# Side-chain swaps in an antibody Fv against a BrnT family toxin

Target, a bacterial BrnT family toxin: MNKLEFTWDSQKAESNIQKHGISFEEAKSAFIDDNARLIYDPDHSQDEDRFILLGISVYYRLLVVCHCYRENDAIIRIISARKANKLEHKQYQEFL

Starting Fv, numbered sequentially along each chain: VH: QVQLQQSGPRLVRPSQTLSLTCAISGDSVSKKYASWSWIRQSPSRGLEWLGRTLYNNEWYNDYAVSVKSRITVNPDTSRNQFTLQLNSVTPEDTALYYCARSEYDPKRGIWEPFDYWGQGTLVTVSS VL: QSALTQPASVSGSPGQSITISCTGTSSNLGDDSFVNWYQQHPDKAPKVLLYEDDKRPSGVSSRFSGSKSGNTASLTISGLQAEDQADYHCSSEDDNDLAVFGGGTKLTVL

Co-folded model of the target and the binder:
């Protein structure tokens, strides 16, 4: 049984709070959203495959979480997180 | 029908703690997607959101920066209510205090406006 | 001081149109925020008048309309009536999706 675990760079997490007001701990919670959407991000996948999670956090806000997978997809590395814009809200609604 | 009924003292001395209670009927304080807020109103400041509590498998709180060091909002599931505690009050905390509900729409990812309000409690902070 | 700026008062005569502005910053009132408007009659709690910038709840007259451009939202009341005399409050969200309010506008009819 594979259980997803999370990792991130602590300085990047602090920078993300300064820039976007989102902690990576909150971003991690968006992965629990049963309706979250996973989108491959080819524009940022030059060195490693990167993905966008569009999911609702435990504080009930819709987040855009850039991440990649490590250790045979057992570990999710969070790279950045921000609030969704209005277009991304519409994309989320379309998947429901 | 959802109703919010407020209670608490109307006069508080400076430096003391203001404590108010909002009892909920027709809904649950732990209802998924609901948040339970305290909002106050004064002639000089208009409406001011103070803080909230919400349940999403655990309890989460958010507080306005202006009061964050002095405020606590606590749910009570057994009595189906939530409380405001505002520490170290000054005359500037004199206001009409409301409790209010807002719901999150998970399909659109948006917080809806405050749809149910308590009756209001005028609290005077005076020596 | 309020997070959003509204005029303190506005007046108009029956039948006229009036507009109440609500101005914020790019962080609390912009393209990605949702502005709500509340109507408050004396000794009553506020009541939702408009939500999501321009949507009307069931039972709210089409005389009430909303718009948003840049960092300013506007409430327009056409065909002003005596019962429109009330306080009007705008609200939006900050960077954490937490509610912020304007200072309120007292509308006097005639």
């Amino acid at each position: 049984m594979n259980k997803l675990e999370f990792t991130w760079d602590s300085q990047k997490a602090e920078s993300n709070i300064q820039k976007h007001g989102i902690s990576f701990e909150e971003a991690k919670s968006a992965f629990i959203d049963d309706n979250a959407r996973l989108i491959y991000d080819p524009d940022h996948s030059q060195d490693e495959d990167r993905f966008i999670l569009l999911g609702i956090s435990v504080y009930y806000r819709l987040l855009v979480v850039c991440h990649c997978y490590r250790e045979n997809d057992a570990i999710i590395r969070i790279i950045s997180a921000r609030k969704a814009n209005k277009l991304e809200h519409k994309q989320y609604q379309e998947f429901l | 029908q959802v109703q919010l009924q407020q209670s608490g003292p109307r006069l508080v001395r400076p430096s003391q703690t203001l404590s108010l209670t909002c009892a909920i009927s027709g809904d649950s304080v732990s209802k998924k997607y609901a948040s339970w807020s305290w909002i106050r109103q004064s002639p000089s400041r208009g409406l001011e959101w103070l803080g909230r509590t919400l349940y999403n498998n655990e309890w989460y709180n958010d507080y306005a920066v202006s009061v964050k060091s002095r405020i606590t909002v606590n749910p009570d599931t057994s009595r189906n209510q939530f409380t405001l505690q505002l520490n170290s009050v000054t005359p500037e905390d004199t206001a009409l205090y409301y409790c209010a509900r807002s719901e999150y729409d998970p399909k659109r990812g948006i917080w809806e406006p405050f749809d149910y309000w308590g009756q209001g409690t005028l609290v005077t902070v005076s020596s | 001081q309020s997070a959003l700026t509204q005029p303190a008062s506005v007046s108009g005569s029956p039948g006229q149109s009036i507009t109440i502005s609500c101005t914020g910053t790019s962080s609390n009132l912009g393209d990605d925020s949702f502005v709500n408007w509340y109507q408050q009659h004396p000794d009553k709690a506020p009541k939702v008048l408009l939500y999501e910038d321009d949507k009307r709840p069931s039972g709210v007259s089409s005389r009430f309309s909303g718009s948003k451009s840049g960092n300013t939202a506007s409430l327009t009341i056409s065909g002003l009536q005596a019962e429109d005399q009330a306080d009007y409050h705008c609200s939006s969200e900050d960077d954490n999706d937490l509610a912020v309010f304007g200072g309120g506008t007292k509308l006097t009819v005639l």

All structures and changes in binding described here come from prediction, not measurement.

## Light CDR1, heavy CDR2 and heavy CDR3

Variant 1. What happens when light D31W puts a large aromatic side chain into CDR1?

Result: Predicted binding is about the same, so the starting design remains the incumbent, the best design so far. Light Asp31 hydrogen bonds to target Lys86 through its own backbone. Tryptophan keeps that bond and also lies against target Asn85, Lys86 and Leu87, but the added contact brings no evident gain.

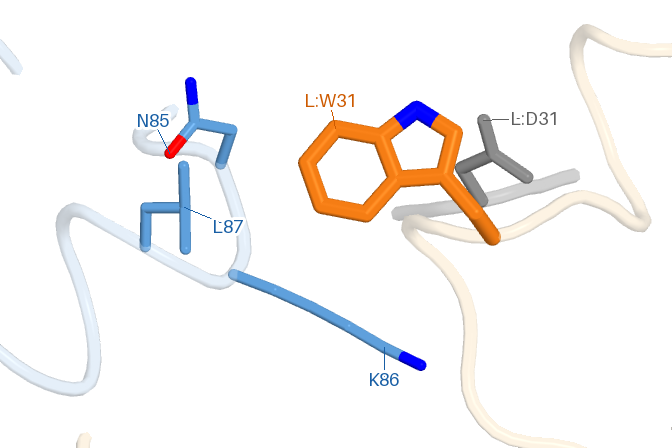
Light D31W beside target Asn85, Lys86 and Leu87, with the old side chain gray, the new one orange and the target's residues blue. Each close-up shows one of several predicted models, with close polar atoms joined by dashes; the discussion ignores those that don't recur across predictions.

Variant 2. How does a tryptophan fare in heavy CDR2, as N56W?

Result: The variant is predicted to bind far more weakly and is dropped. Heavy Asn56 hydrogen bonds to the backbone of target Val58 and rests against target Tyr60. The tryptophan variant cannot be placed reliably on the target, so its contacts are unknown. Plausibly, the bulky ring cannot reproduce the small amide's bond.

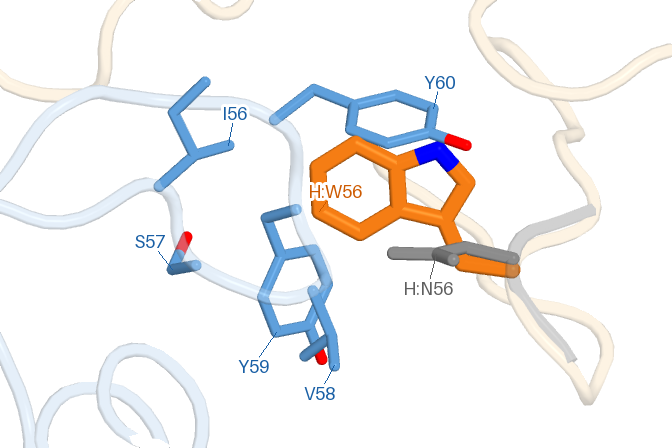
Heavy N56W laid onto the earlier design's pose, with target Ile56 through Tyr60.

Variant 3. What does a positive charge do in heavy CDR3, with Y104K?

Result: It underperforms badly in silico, and the incumbent stands. Heavy Tyr104 sits against Ile56 and Tyr60, both strand residues of the target. With lysine, no dependable model of the complex emerges. A likely reason is that this largely nonpolar patch offers a charge little in return for the water it must shed.

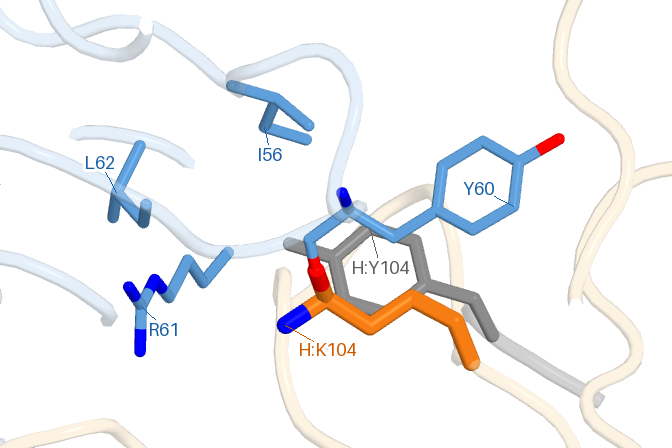
Heavy Y104K with target Ile56, Tyr60, Arg61 and Leu62.

Variant 4. What if the same tyrosine loses only its hydroxyl, in heavy Y104F?

Result: This variant is predicted to bind more tightly and becomes the incumbent. Phenylalanine keeps the contacts with target Ile56 and Tyr60. Elsewhere, the backbones of heavy Tyr33 and light Asp95 lose their hydrogen bonds to target Tyr60 and Lys83, respectively. The contacts alone do not explain the gain, though the patch may prefer a wholly nonpolar partner.

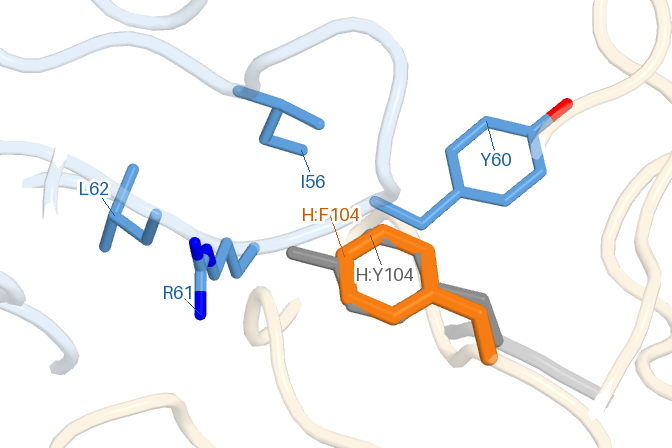
Heavy Y104F with target Ile56, Tyr60, Arg61 and Leu62.

Variant 5. Further along CDR3, what comes of trading a long, charged side chain for a short, branched one in heavy R108V?

Result: It outperforms the incumbent in silico and is carried forward with Y104F. Like arginine, valine touches Gln93 on a target helix and hydrogen bonds through its backbone to target His89. The new contacts arise elsewhere: light Phe34 meets target His89, light Asp97 forms a salt bridge with target Arg61, and light Asp95 regains its bond to target Lys83. The smaller, neutral residue may let the neighboring loops settle closer.

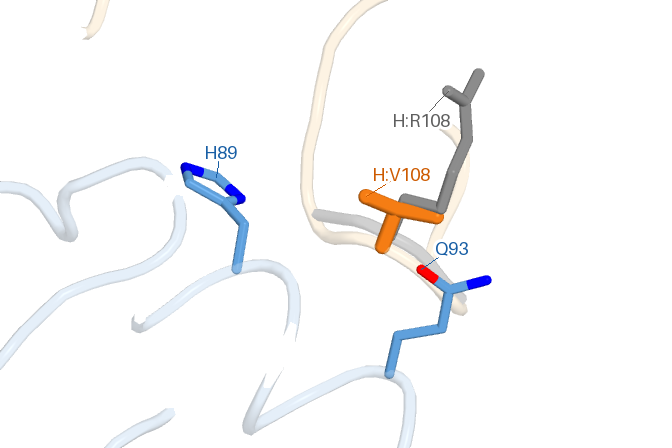
Heavy R108V beside target His89 and Gln93.

Variant 6. How does a flexible side chain compare with the ring, in heavy F104M?

Result: The two are about level in predicted binding, and Phe104 stays. Methionine still covers target Ile56 and Tyr60 but lacks the contact that phenylalanine now makes with target Arg61. The backbones of heavy Tyr33 and Tyr55 gain hydrogen bonds to target Tyr60. Nonpolar character seems to matter more here than aromaticity.

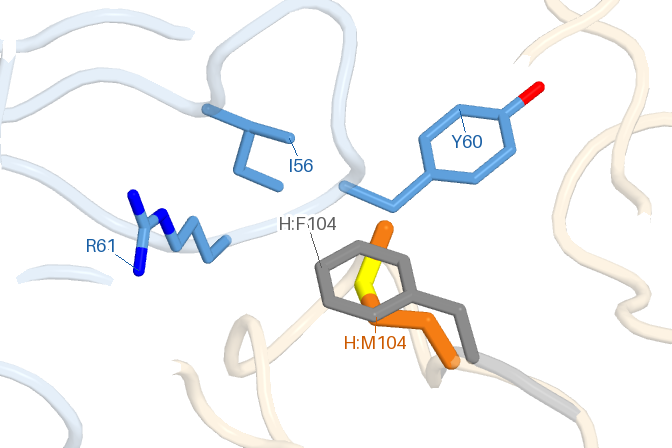
Heavy F104M with target Ile56, Tyr60 and Arg61.

Variant 7. What is the effect of a larger ring in heavy CDR2, with Y55W?

Result: Computed binding hardly moves, and the swap is not kept. Heavy Tyr55 only grazes target Tyr60, and tryptophan does the same, so the extra ring surface apparently goes unused.

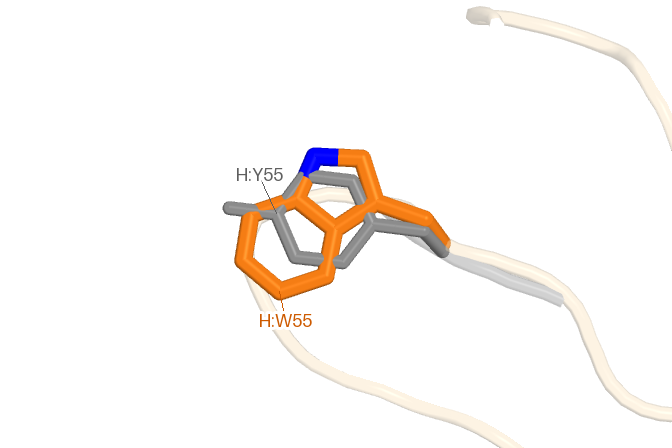
Heavy Y55W, with no target residue near enough to be drawn.

## Light CDR3 and CDR1

Variant 8. What follows from reversing a charge in light CDR3, with D97K?

Result: The variant is predicted to bind more weakly, so Asp97 is retained. The aspartate forms salt bridges with target Arg61 and Lys83. Lysine still touches target Lys83 and finds a hydrogen bond to the backbone of target Ala84, but the salt bridges are gone, and heavy Lys107 loses contact with target Leu96. The new bond probably cannot repay the cost of placing a positive charge among basic residues.

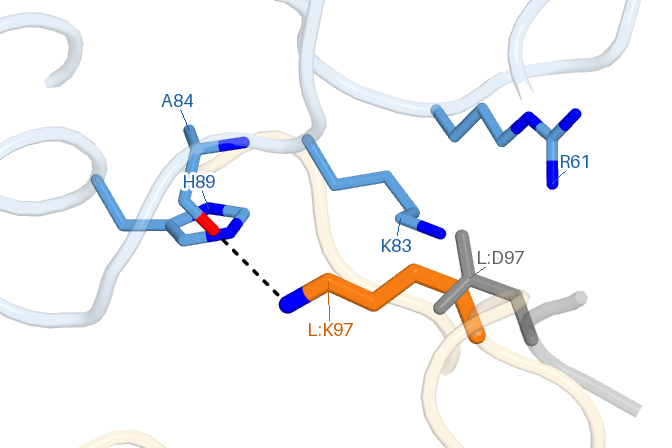
Light D97K with target Arg61, Lys83, Ala84 and His89.

Variant 9. How does a longer, neutral amide do in light CDR1, as D32Q?

Result: It roughly ties in silico, leaving the incumbent in place. Light Asp32 touches target Asn85 and hydrogen bonds to the backbone of target Lys86. Glutamine bonds to the backbone of target Lys83 instead, lying against that residue and Asn85. Nearby backbone bonds rearrange, and light Lys68 no longer sits close to the like charge of target Lys86. The gains and losses may cancel.

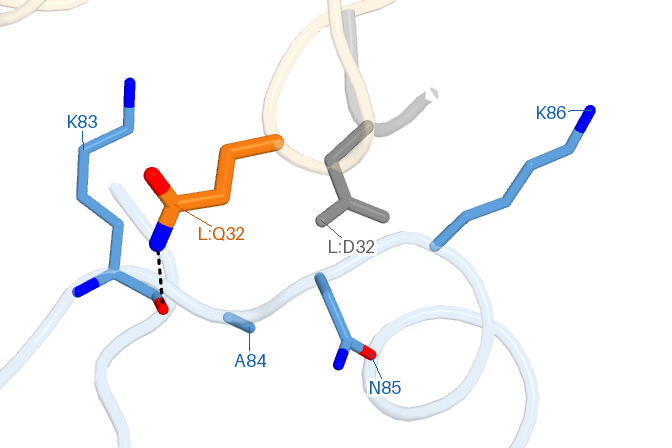
Light D32Q alongside target Lys83, Ala84, Asn85 and Lys86.

## Heavy-chain contacts with target Leu96 and Tyr60

Variant 10. What does a charge reversal do in heavy CDR3, with K107E?

Result: Predicted binding weakens, and Lys107 stays. Both side chains rest on target Leu96, so the local contact does not account for the difference. Light Asp97 does lose its salt bridge to target Arg61, which suggests an indirect effect on the fit or the balance of charge.

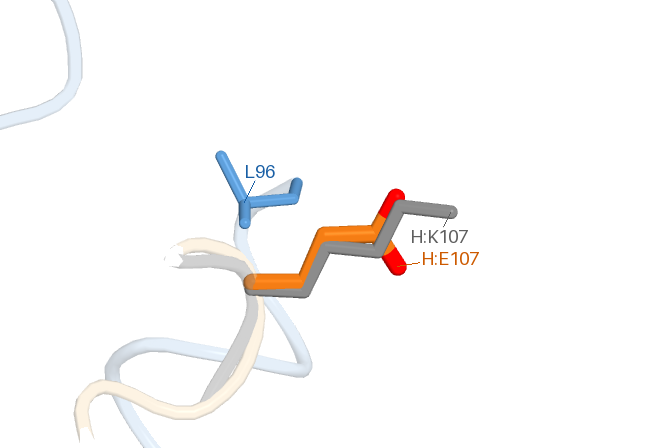
Heavy K107E next to target Leu96.

Variant 11. What if heavy N56L replaces the CDR2 amide with a hydrocarbon of similar size?

Result: This variant underperforms by a wide margin in silico and is discarded. Leucine still touches target Tyr60, but cannot make the hydrogen bonds that Asn56 forms in the incumbent with that residue and the backbone of target Val58. Other contacts fall away too: heavy Leu54 with target Tyr60, heavy Tyr60 with target Val58, and light Asp32 with target Asn85. Taken with N56W, this suggests that the amide's hydrogen bonding matters, beyond its compact size.

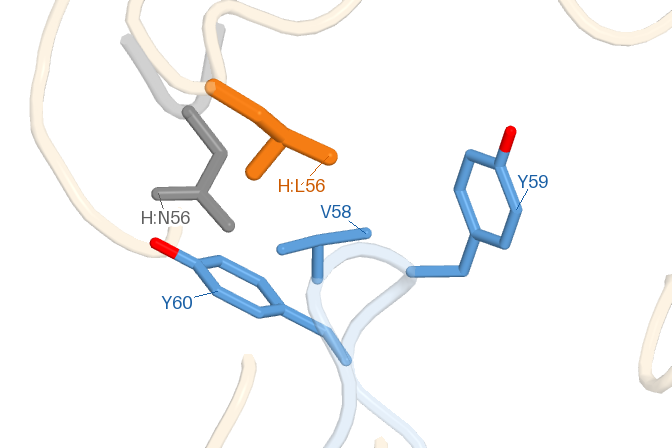
Heavy N56L with target Val58, Tyr59 and Tyr60.

Variant 12. Two positions away, how does an aromatic ring fare in heavy L54F?

Result: Tighter binding is predicted, and L54F joins Y104F and R108V in the incumbent. Leucine touches only target Tyr60, whereas phenylalanine reaches target Tyr59 as well. A broad, flat ring probably covers these adjacent tyrosines more fully than a branched chain can.

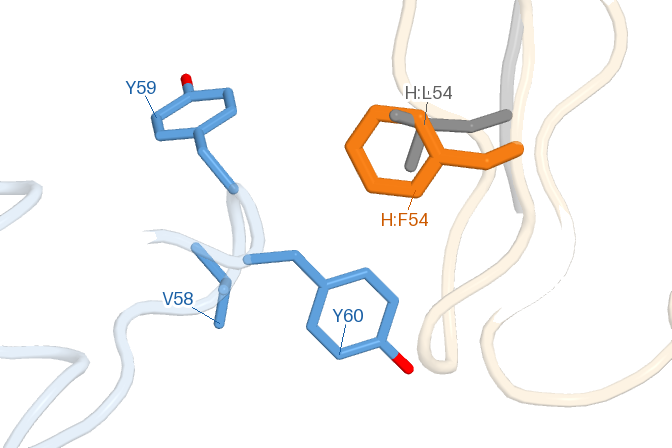
Heavy L54F with target Val58, Tyr59 and Tyr60.

## Light CDR1 and the heavy-chain loops

Variant 13. What does a small, hydroxyl-bearing residue do in light D32T?

Result: Modelled binding is essentially unchanged, so Asp32 remains. Threonine gives up the bond to the backbone of target Lys86 but extends the contact from target Asn85 to Lys83 and Ala84. Light Asp31 gains a backbone bond to target Lys86 as light Ser33 loses one, and light Asp95 loses its bond to target Lys83. Light Lys68 also ends up farther from target Lys86. Again, this looks like an even trade.

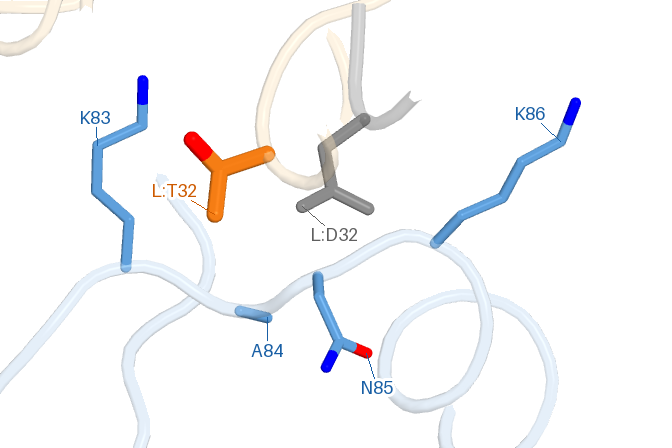
Light D32T alongside target Lys83, Ala84, Asn85 and Lys86.

Variant 14. What happens when heavy P106K replaces the rigid proline of CDR3 with lysine?

Result: The variant performs on a par with the incumbent in silico and is not adopted. Either residue merely brushes target Ile56, Tyr92 and Leu96, which may be why the change is tolerated. Heavy Tyr33 recovers its backbone bond to target Tyr60, without evident benefit.

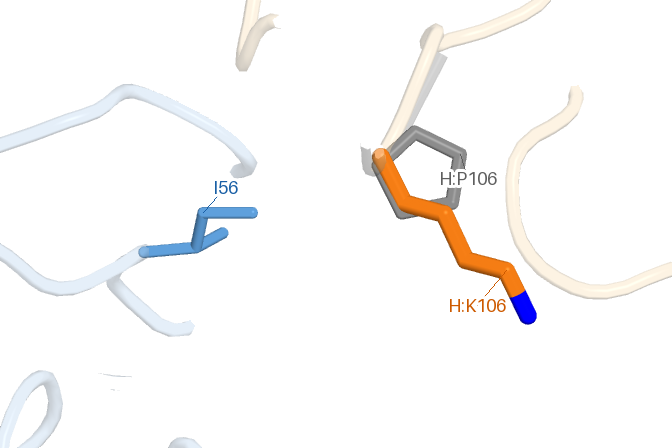
Heavy P106K near target Ile56.

Variant 15. How does removing a ring from heavy CDR2 play out, in Y55T?

Result: There is no clear shift in predicted binding, and Tyr55 stays. Threonine, like tyrosine and tryptophan, makes only glancing contact with target Tyr60. Heavy Asn56 loses its hydrogen bond to that residue at no apparent cost, hinting that its bond to the backbone of target Val58 is the more important one.

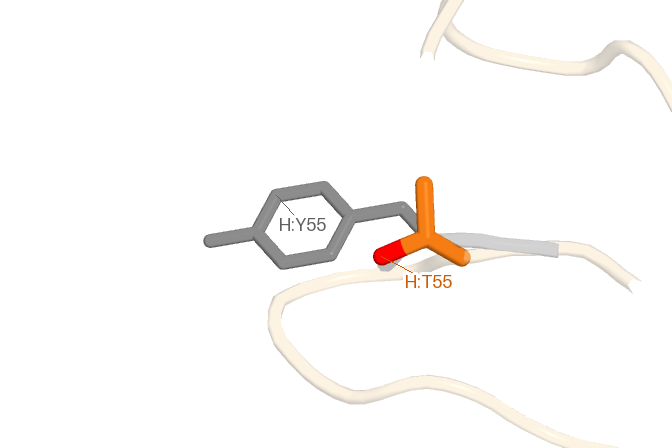
Heavy Y55T, with no target residue near enough to be drawn.

Variant 16. What about an aromatic residue in light CDR1, with D32Y?

Result: It is predicted to bind about as tightly as the incumbent, which is kept. Tyrosine lies along target Lys83, Ala84 and Asn85 and lacks the aspartate's bond to the backbone of target Lys86. The backbone bonds of light Asp31, Ser33 and Asp95 change as they do with threonine. This stretch of the target seems to accommodate quite different side chains about equally.

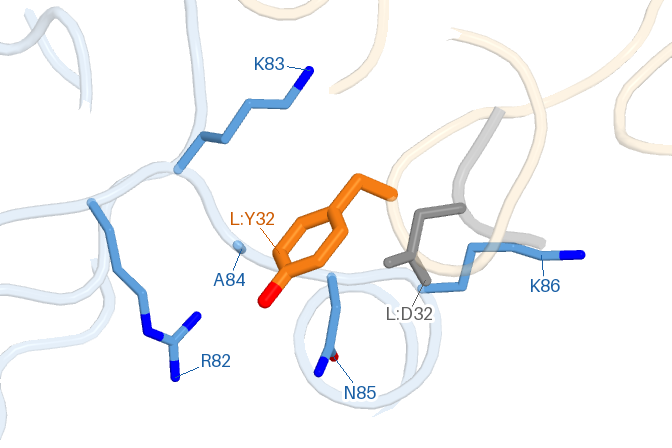
Light D32Y alongside target Arg82 through Lys86.

Variant 17. What does a long, basic side chain do near the start of heavy CDR3, in S102R?

Result: The computed outcome is a draw, and Ser102 is retained. Neither serine nor arginine makes lasting contact with the target. Heavy Phe104 picks up a contact with target Arg61, apparently too little to matter.

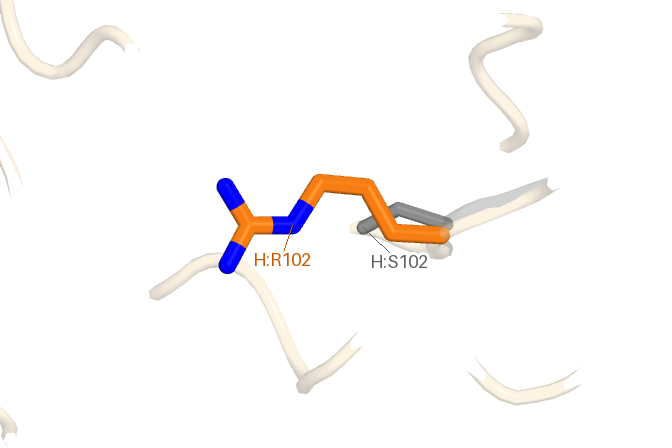
Heavy S102R, with no target residue near enough to be drawn.

Variant 18. How does one basic residue compare with another in heavy K107R?

Result: Predicted binding holds steady, and the incumbent is unchanged. Arginine rests on target Leu96, as lysine and glutamate do. Since only glutamate underperforms, charge is the likelier distinction, although contact with an uncharged leucine does not show why.

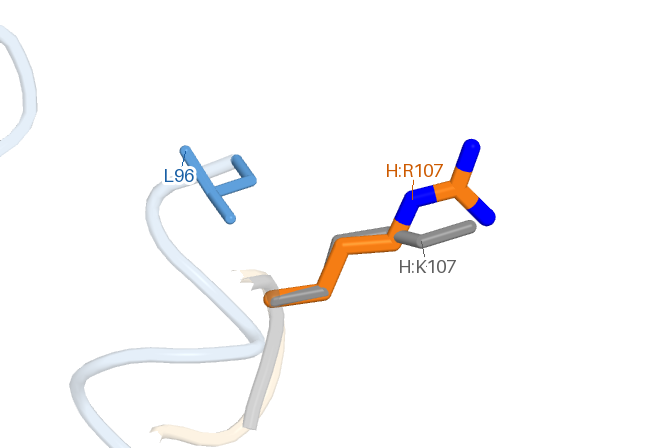
Heavy K107R next to target Leu96.

## The whole interface

The best design of the series carries heavy L54F, Y104F and R108V, and is predicted to bind far more tightly than the starting Fv, with a confidently modelled interface.

Its sequence: VH: QVQLQQSGPRLVRPSQTLSLTCAISGDSVSKKYASWSWIRQSPSRGLEWLGRTFYNNEWYNDYAVSVKSRITVNPDTSRNQFTLQLNSVTPEDTALYYCARSEFDPKVGIWEPFDYWGQGTLVTVSS VL: QSALTQPASVSGSPGQSITISCTGTSSNLGDDSFVNWYQQHPDKAPKVLLYEDDKRPSGVSSRFSGSKSGNTASLTISGLQAEDQADYHCSSEDDNDLAVFGGGTKLTVL

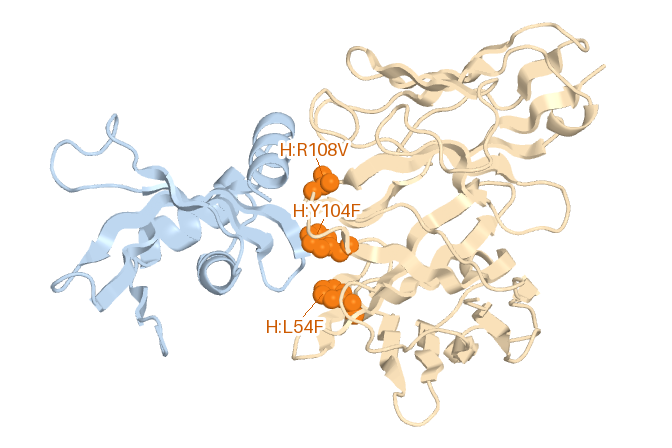
The whole final complex, with the target pale blue, the binder pale orange and the side chains that differ from the start as orange spheres.

The predictions favor a heavy chain that surrounds target Tyr60 and its neighbors with nonpolar surface and a well-placed polar group. That means phenylalanine at heavy 54 to span target Tyr59 and Tyr60, phenylalanine or methionine at heavy 104 against target Ile56 and Tyr60, and asparagine at heavy 56 to bond with the backbone of target Val58. Heavy Tyr33, Tyr60 and Trp111 complete this patch, though no swap tests them. Beside target His89 and Gln93, valine is preferred to arginine at heavy 108, while heavy 107 does equally well with lysine or arginine.

On the light chain, the predictions favor aspartate at 97, facing target Arg61 and Lys83. Light Asp53, also untested, pairs similarly with target Lys86. The swaps tried at light 31 and 32 and at heavy 55, 102 and 106 make little computed difference, even when they add contact. The changes to avoid are a hydrophobic replacement for heavy Asn56, a positive charge at heavy 104 or light 97, and a negative charge at heavy 107.